The nanobody covered a patch of strands and adjoining loops on its target, a bacterial protein containing the C-terminal domain of the capsular polysaccharide assembling protein CapF. The patch mixed exposed backbone and charged side chains with a few hydrophobic ones. All structures and outcomes described here were computed predictions, and none came from an assay.

Target sequence: MLEILKPDFEFGDERGKLVQLVHEKYNQVNVIESKAGFKRGGHYHKINKECFYVVSGAFELILKKDNKEEIYNFKKGDMFLINEFVTHDFIYKEDTILVSLYTNGVELENGDKDIFKGE

Starting nanobody, numbered sequentially and not by an antibody scheme: QVQLVESGGGLVQAGDSLRLSCAASGRIPSSLLAGWFRQALGKEREFVAVIILSSGSTYYTDSVKGRFTISRDNAKNTVYLQMNSLKPEDTAVYYCARDGYTGDYSIAQAEDYGYWGQGTQVTVSS

Predicted complex (target, then binder):
Amino acid sequence: MLEILKPDFEFGDERGKLVQLVHEKYNQVNVIESKAGFKRGGHYHKINKECFYVVSGAFELILKKDNKEEIYNFKKGDMFLINEFVTHDFIYKEDTILVSLYTNGVELENGDKDIFKGE
Amino acid sequence: QVQLVESGGGLVQAGDSLRLSCAASGRIPSSLLAGWFRQALGKEREFVAVIILSSGSTYYTDSVKGRFTISRDNAKNTVYLQMNSLKPEDTAVYYCARDGYTGDYSIAQAEDYGYWGQGTQVTVSS
């Protein structure tokens, strides 16, 4: 359902920090800002894997597929990949900034979105 | 239709404890959260506590932190609110609630919960 990742490269010094997330192609990149005390998601994707990097914040992630449930807690610096057909719900403990990467992009050529309501 | 049934309310004195229970009559599809809200006479219904049913993680309104504890027993489909060090200001009808839909929502907003109990009166005398 989910793969734990690490950024490809990190470097820091007195000037600050650089984090290289990936060196593969992704067709869509999002920055997502969410406030503490909100739940977001409740859906899955059919053709997209979605890679996430936690810039700041903390949340609980609830994943469901084929009557199985997995629960993760993520915070600043964490990186993970959600596979296709995995219903995901984010419950934000803190104000959170995520970078998300779609493998193919959420808008399909016909104008529909690769977003499907979970159970 | 699934019903939520609260129990355990009553009349107590300041400093006493009460334990509320909320039993669900069946499975609620897509339910991630169970919460307690309360409504004092002449006031709007306010958030008290919520538990994430799968993880057991909890969130509380500030006025009850350290005094109230929400918990669950998933095998019995039951959620509890342990209320310690009760104050007259805690006097209210207490409602249990379940979310039950997949969209985005606030965990502390009553209008974002789809399933409600009938309520149980808690009265704290000084």

Initially, the binder's CDR3 ran along target residues G37 to G42, making backbone hydrogen bonds and a salt bridge from its D104 to the target's R40. CDR2 faced the target's E60, E69, I71 and I91, while L32 of CDR1 rested against K39 and D89. Each round altered the baseline, the best design up to that point.

## Round 1: CDR2

I52->V/S54->A/S55->G ranked better and became the baseline. The binder's V52 kept isoleucine's packing against the target's E60 and I91. A54 stayed on I71 but gave up the hydrogen bond to E69, and G55 lost the one to E60. The binder's Y59 gained contact with I91. Smaller side chains may have let the loop settle closer, outweighing the lost bonds.

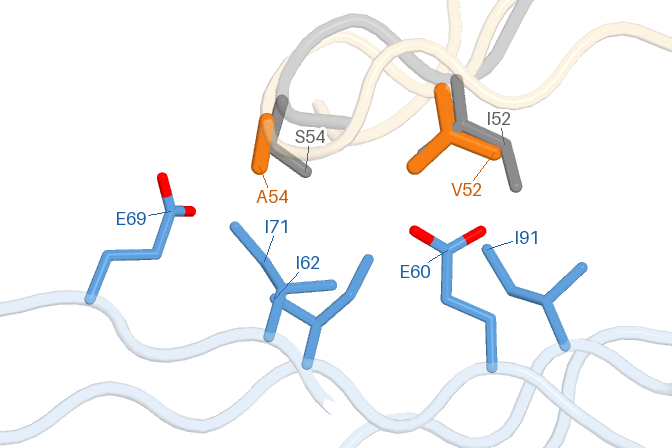
I52->V and S54->A near the target's E60, E69, I71 and I91, with old side chains gray, new ones orange and target residues blue. Throughout, dashed lines are the polar contacts of just the one model drawn; the text follows the consensus of the predictions, so the two can differ.

## Round 2: CDR1 and CDR3

The predicted effect of L33->F/G103->H/D104->G/S106->L was strongly negative. No reliable binding pose emerged, so only the old contacts offered clues. The binder's G103 had hydrogen-bonded through its backbone to the target's K39, D104 had engaged R40 and the G41 backbone, and S106 had lain against F38. L33 had only grazed I91. Removing the salt bridge or crowding the glycine position could each have contributed.

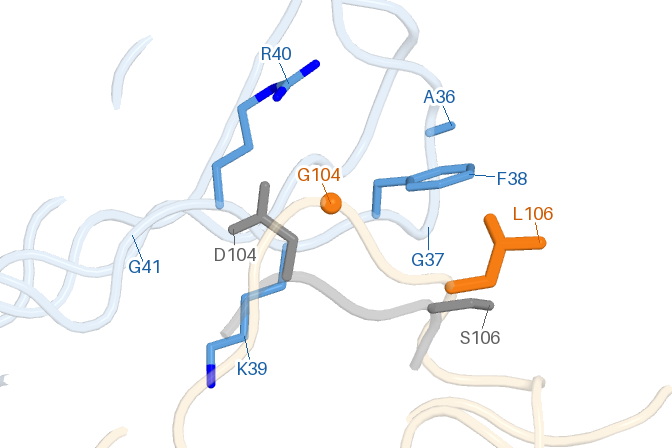
D104->G and S106->L beside target residues A36 to G41.

## Round 3: positions 101, 103 and 105

Y101->Q/G103->N/Y105->E ranked far worse, and the model could not place the nanobody with confidence. The binder's Y101 had been marginal, but G103 and Y105 had both formed backbone bonds with the target's K39, and Y105 had also packed against it. Glutamate might seem a natural partner for lysine, yet it did not rescue this combination.

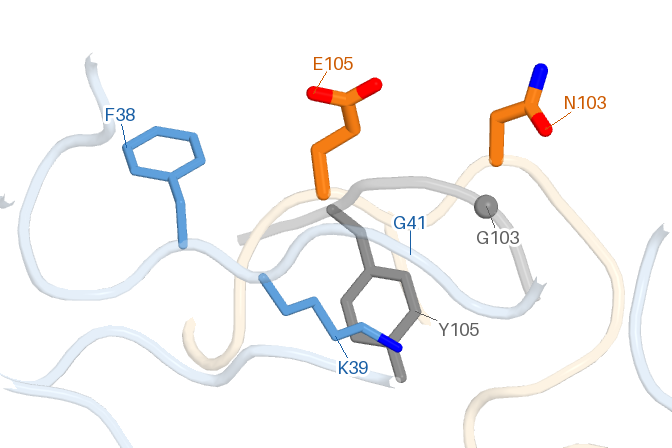
Y105->E and G103->N with the target's F38, K39 and G41.

## Round 4: positions 30 and 104

S30->I/D104->G was predicted to diminish binding greatly, leaving no dependable pose. The binder's S30 had hydrogen-bonded to the backbone of the target's E119, and D104 had paired with R40. Neither new side chain could supply such polar interactions, and the two losses could not be separated.

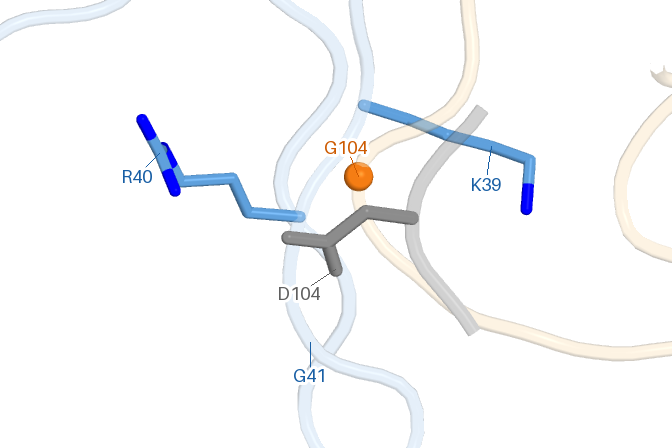
D104->G next to the target's K39, R40 and G41.

## Round 5: CDR2 and CDR3

With G55->F/S57->E/T102->A/S106->F, the design ranked far worse and its placement became uncertain. The binder's S57 had hydrogen-bonded to the target's E60, so a glutamate there plausibly met charge repulsion. Phenylalanine added bulk where G55 had just brushed E60 and I71. The other replacements altered residues that had touched K39, G42 and F38.

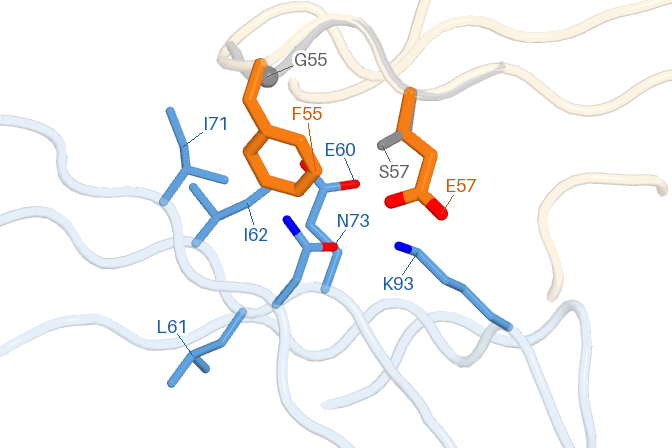
G55->F and S57->E, laid onto the baseline's pose, near the target's E60, I62 and I71.

## Round 6: positions 32 and 106

L32->I/S106->R was predicted to boost binding and was carried forward. The binder's I32 retained leucine's contacts with the target's K39, I62 and D89 and also reached I91, suggesting that its branching suited this partly hydrophobic spot. R106 lay against F38, as serine had, while Y59 lost touch with the target's K93. Neither replacement was tested alone.

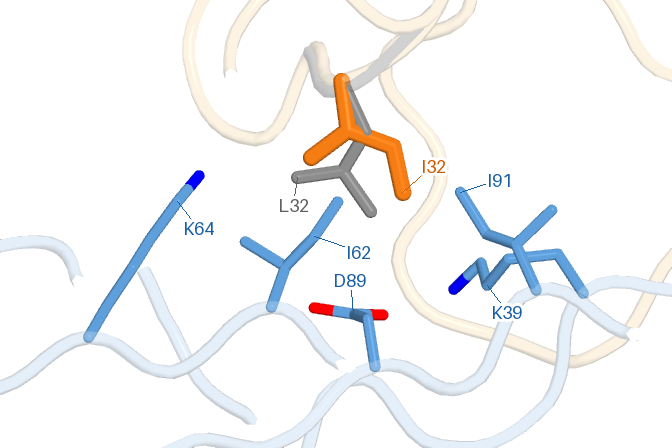
L32->I among the target's K39, I62, D89 and I91.

## Round 7: positions 55 and 59

G55->S/Y59->F ranked better and gave the next baseline. Restoring the binder's S55 recovered its hydrogen bond to the target's E60 and its packing on I71, which suggested that glycine had not been the source of the gain in round 1. F59 packed on I91 as tyrosine had, so the hydroxyl appeared dispensable. In CDR3, T102 picked up contact with the target's G42, and I107 with F38.

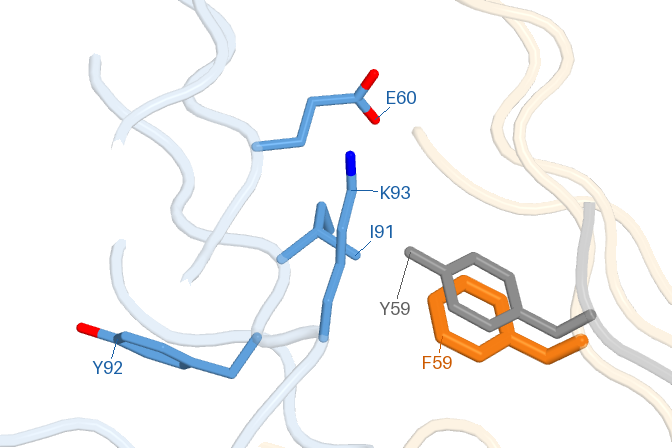
Y59->F near the target's E60, I91, Y92 and K93.

## Round 8: positions 103 and 107

For G103->L/I107->A, the predicted effect was sharply negative, with no trustworthy pose. The binder's G103 had made backbone bonds to the target's K39 and G41, while I107 had bonded to the G37 backbone and covered G37 and F38. Leucine may have disfavored a loop shape accessible to glycine, and alanine offered much less hydrophobic surface than isoleucine.

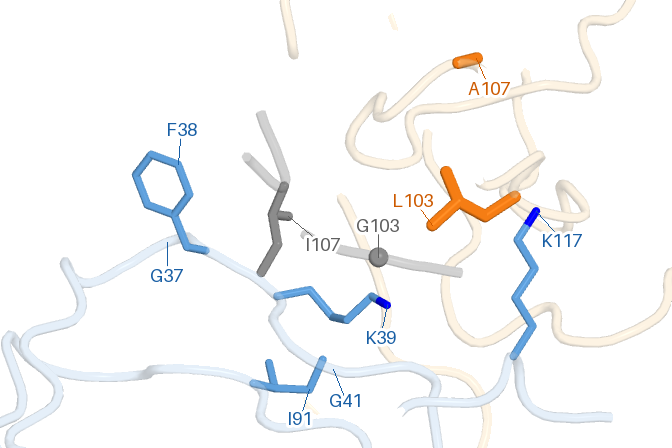
I107->A and G103->L, laid onto the baseline's pose, with the target's G37, F38, K39 and G41.

## Round 9: positions 54, 106 and 107

A54->Y/R106->N/I107->R ranked far worse, and no convincing complex was modelled. Tyrosine introduced a large ring where the binder's A54 had met the target's I71. Both CDR3 replacements changed residues resting on the target's F38, and a charged arginine was probably a poor substitute for the nonpolar I107.

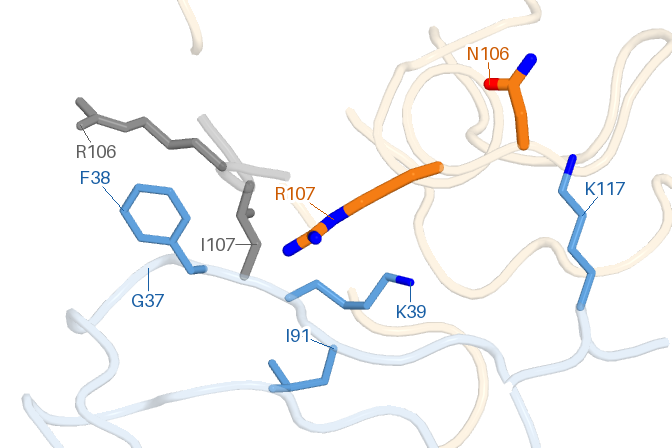
I107->R and R106->N, laid onto the baseline's pose, beside the target's G37, F38 and K39.

## Round 10: positions 32 and 104

I32->M/D104->G was predicted to diminish binding. The binder's M32 matched isoleucine's contacts with the target's I62 and D89. G104 lost the salt bridge to R40 and the bond to G41, forming a backbone bond to K39 instead. The binder's L33 and D99 also engaged K39, the latter through a salt bridge, but G103 lost its bond to K39, Y105 its packing there, and T102 its contact with G42. A pose therefore survived without D104, though the rearranged contacts apparently did not compensate.

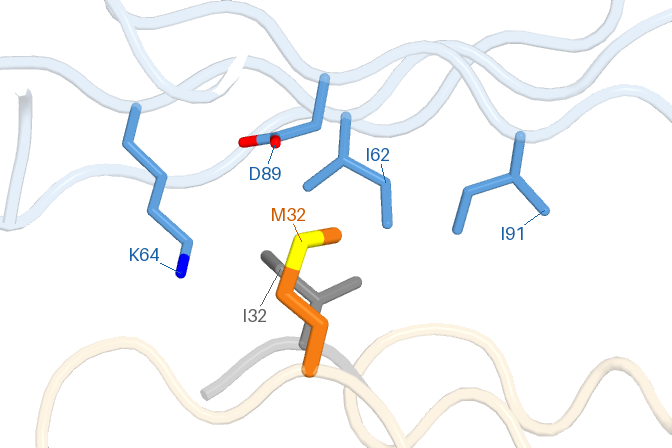
I32->M near the target's I62, K64, D89 and I91.

## Round 11: positions 59 and 106

F59->Y/R106->F left the ranking about the same, and the baseline was kept. Either ring at binder position 59 packed on the target's I91. F106 kept the F38 contact and reached K35, while the binder's D104 gained contact with F38 and I107 lost it. Position 106 thus appeared to accept quite different side chains.

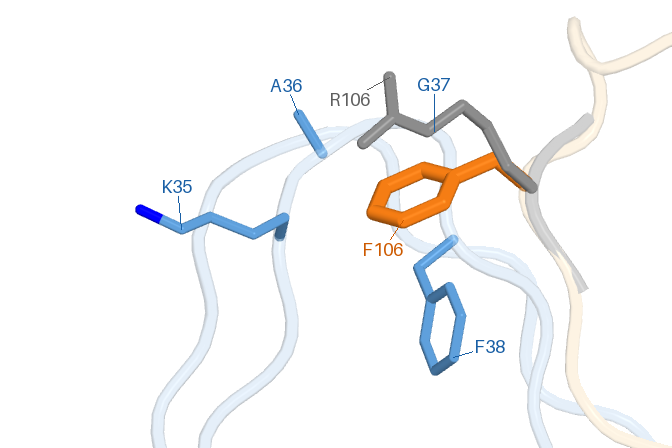
R106->F alongside target residues K35 to F38.

## Round 12: positions 55 and 105

S55->D/Y105->W ranked far worse, with no confidently placed binder. Aspartate put a negative charge where the binder's S55 had hydrogen-bonded to the target's acidic E60, making repulsion a plausible cause. Tryptophan also enlarged the ring that had packed on the target's K39 and may have fitted poorly.

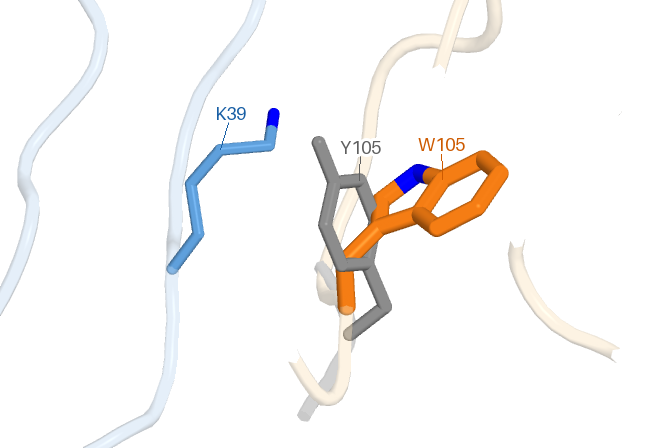
Y105->W beside the target's K39.

## Round 13: positions 33, 103 and 105

A large drop in binding was predicted for L33->R/G103->F/Y105->M, which yielded no reliable pose. The binder's L33 had scarcely met the target's I91, although arginine could have disturbed the nanobody itself. Phenylalanine at 103 and methionine at 105 changed residues whose backbones had held the target's K39, possibly distorting that pairing.

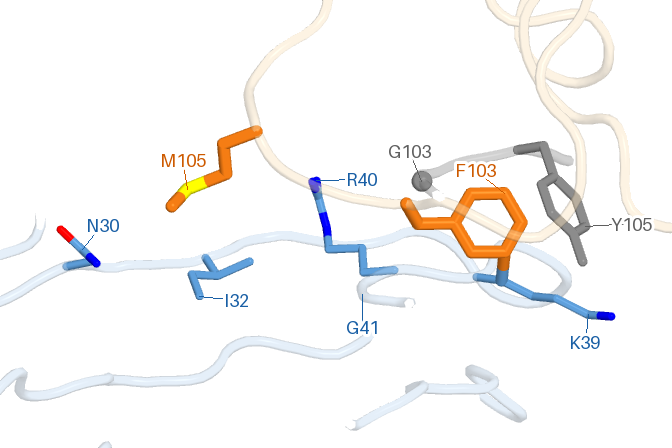
G103->F and Y105->M near the target's K39, R40 and G41.

## Round 14: positions 30, 103 and 105

S30->N/G103->Q/Y105->D ranked far worse. The binder's N30 stayed peripheral, as serine had been. Q103 kept the backbone bond to the target's G41 but lost that to K39, and T102 left G42. D105 preserved tyrosine's contacts with K39 and added a salt bridge, while L33 and A54 gained packing on K39 and I62, respectively. The contacts did not fully explain so large a fall, but a new ion pair was evidently no guarantee of improvement.

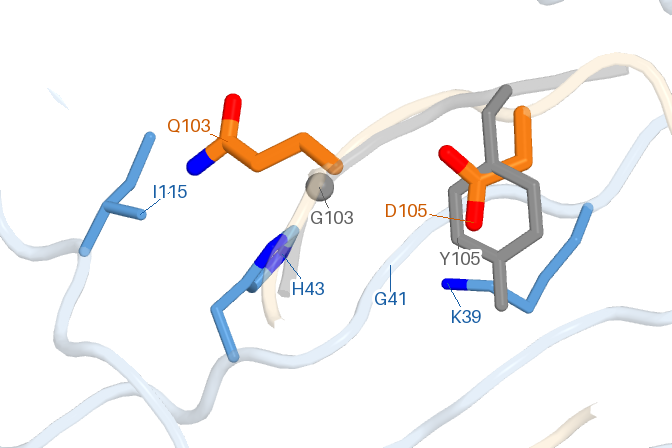
G103->Q and Y105->D with the target's K39, G41 and H43.

## Round 15: CDR2 and CDR3

The predicted effect of A54->P/T102->P/A108->S/E111->A was positive, and all were retained. The binder's P54 packed on the target's I62 and E69, whereas alanine had touched I71. P102 kept threonine's contacts with G42 and K117. Positions 108 and 111 had no persistent target contact before or after. The prolines may have stiffened the loops in suitable shapes, but no single replacement could be credited.

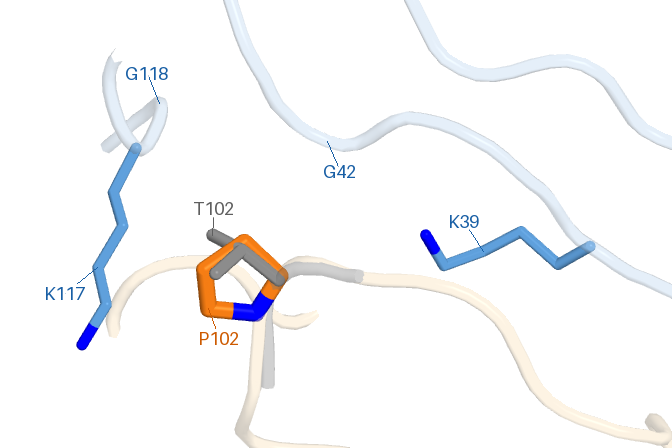
T102->P near the target's K39, G42, K117 and G118.

## The resulting design

The round 15 design was the best overall, ranking far better than the start with a confidently predicted interface. Its net replacements were L32->I/I52->V/S54->P/Y59->F/T102->P/S106->R/A108->S/E111->A.

Final sequence: QVQLVESGGGLVQAGDSLRLSCAASGRIPSSILAGWFRQALGKEREFVAVIVLPSGSTFYTDSVKGRFTISRDNAKNTVYLQMNSLKPEDTAVYYCARDGYPGDYRISQAADYGYWGQGTQVTVSS

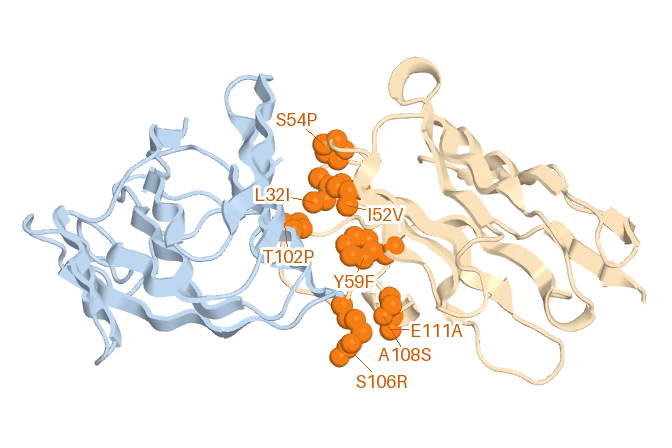
The final complex, with the target pale blue, the binder pale orange and side chains differing from the start shown as orange spheres.

## What the target wanted

The predictions favored a CDR3 paired with the backbone of target residues G37 to G42. In the binder, this meant glycine at 103, aspartate at 104 facing R40, tyrosine at 105 against K39, and a hydrophobic isoleucine at 107 over G37 and F38. Every variant that replaced one of these ranked worse, although always with other replacements present. Position 106 was more permissive, and proline was accommodated at 102.

Around that core, the predictions favored small hydroxyl side chains at binder positions 55 and 57 for the target's E60, an aromatic ring at 59 on I91, and compact nonpolar residues at 32 and 54 near D89 and I62. The changes to avoid, on this computed evidence, were acidic residues facing E60, added bulk at 103, and loss of the salt bridge to R40.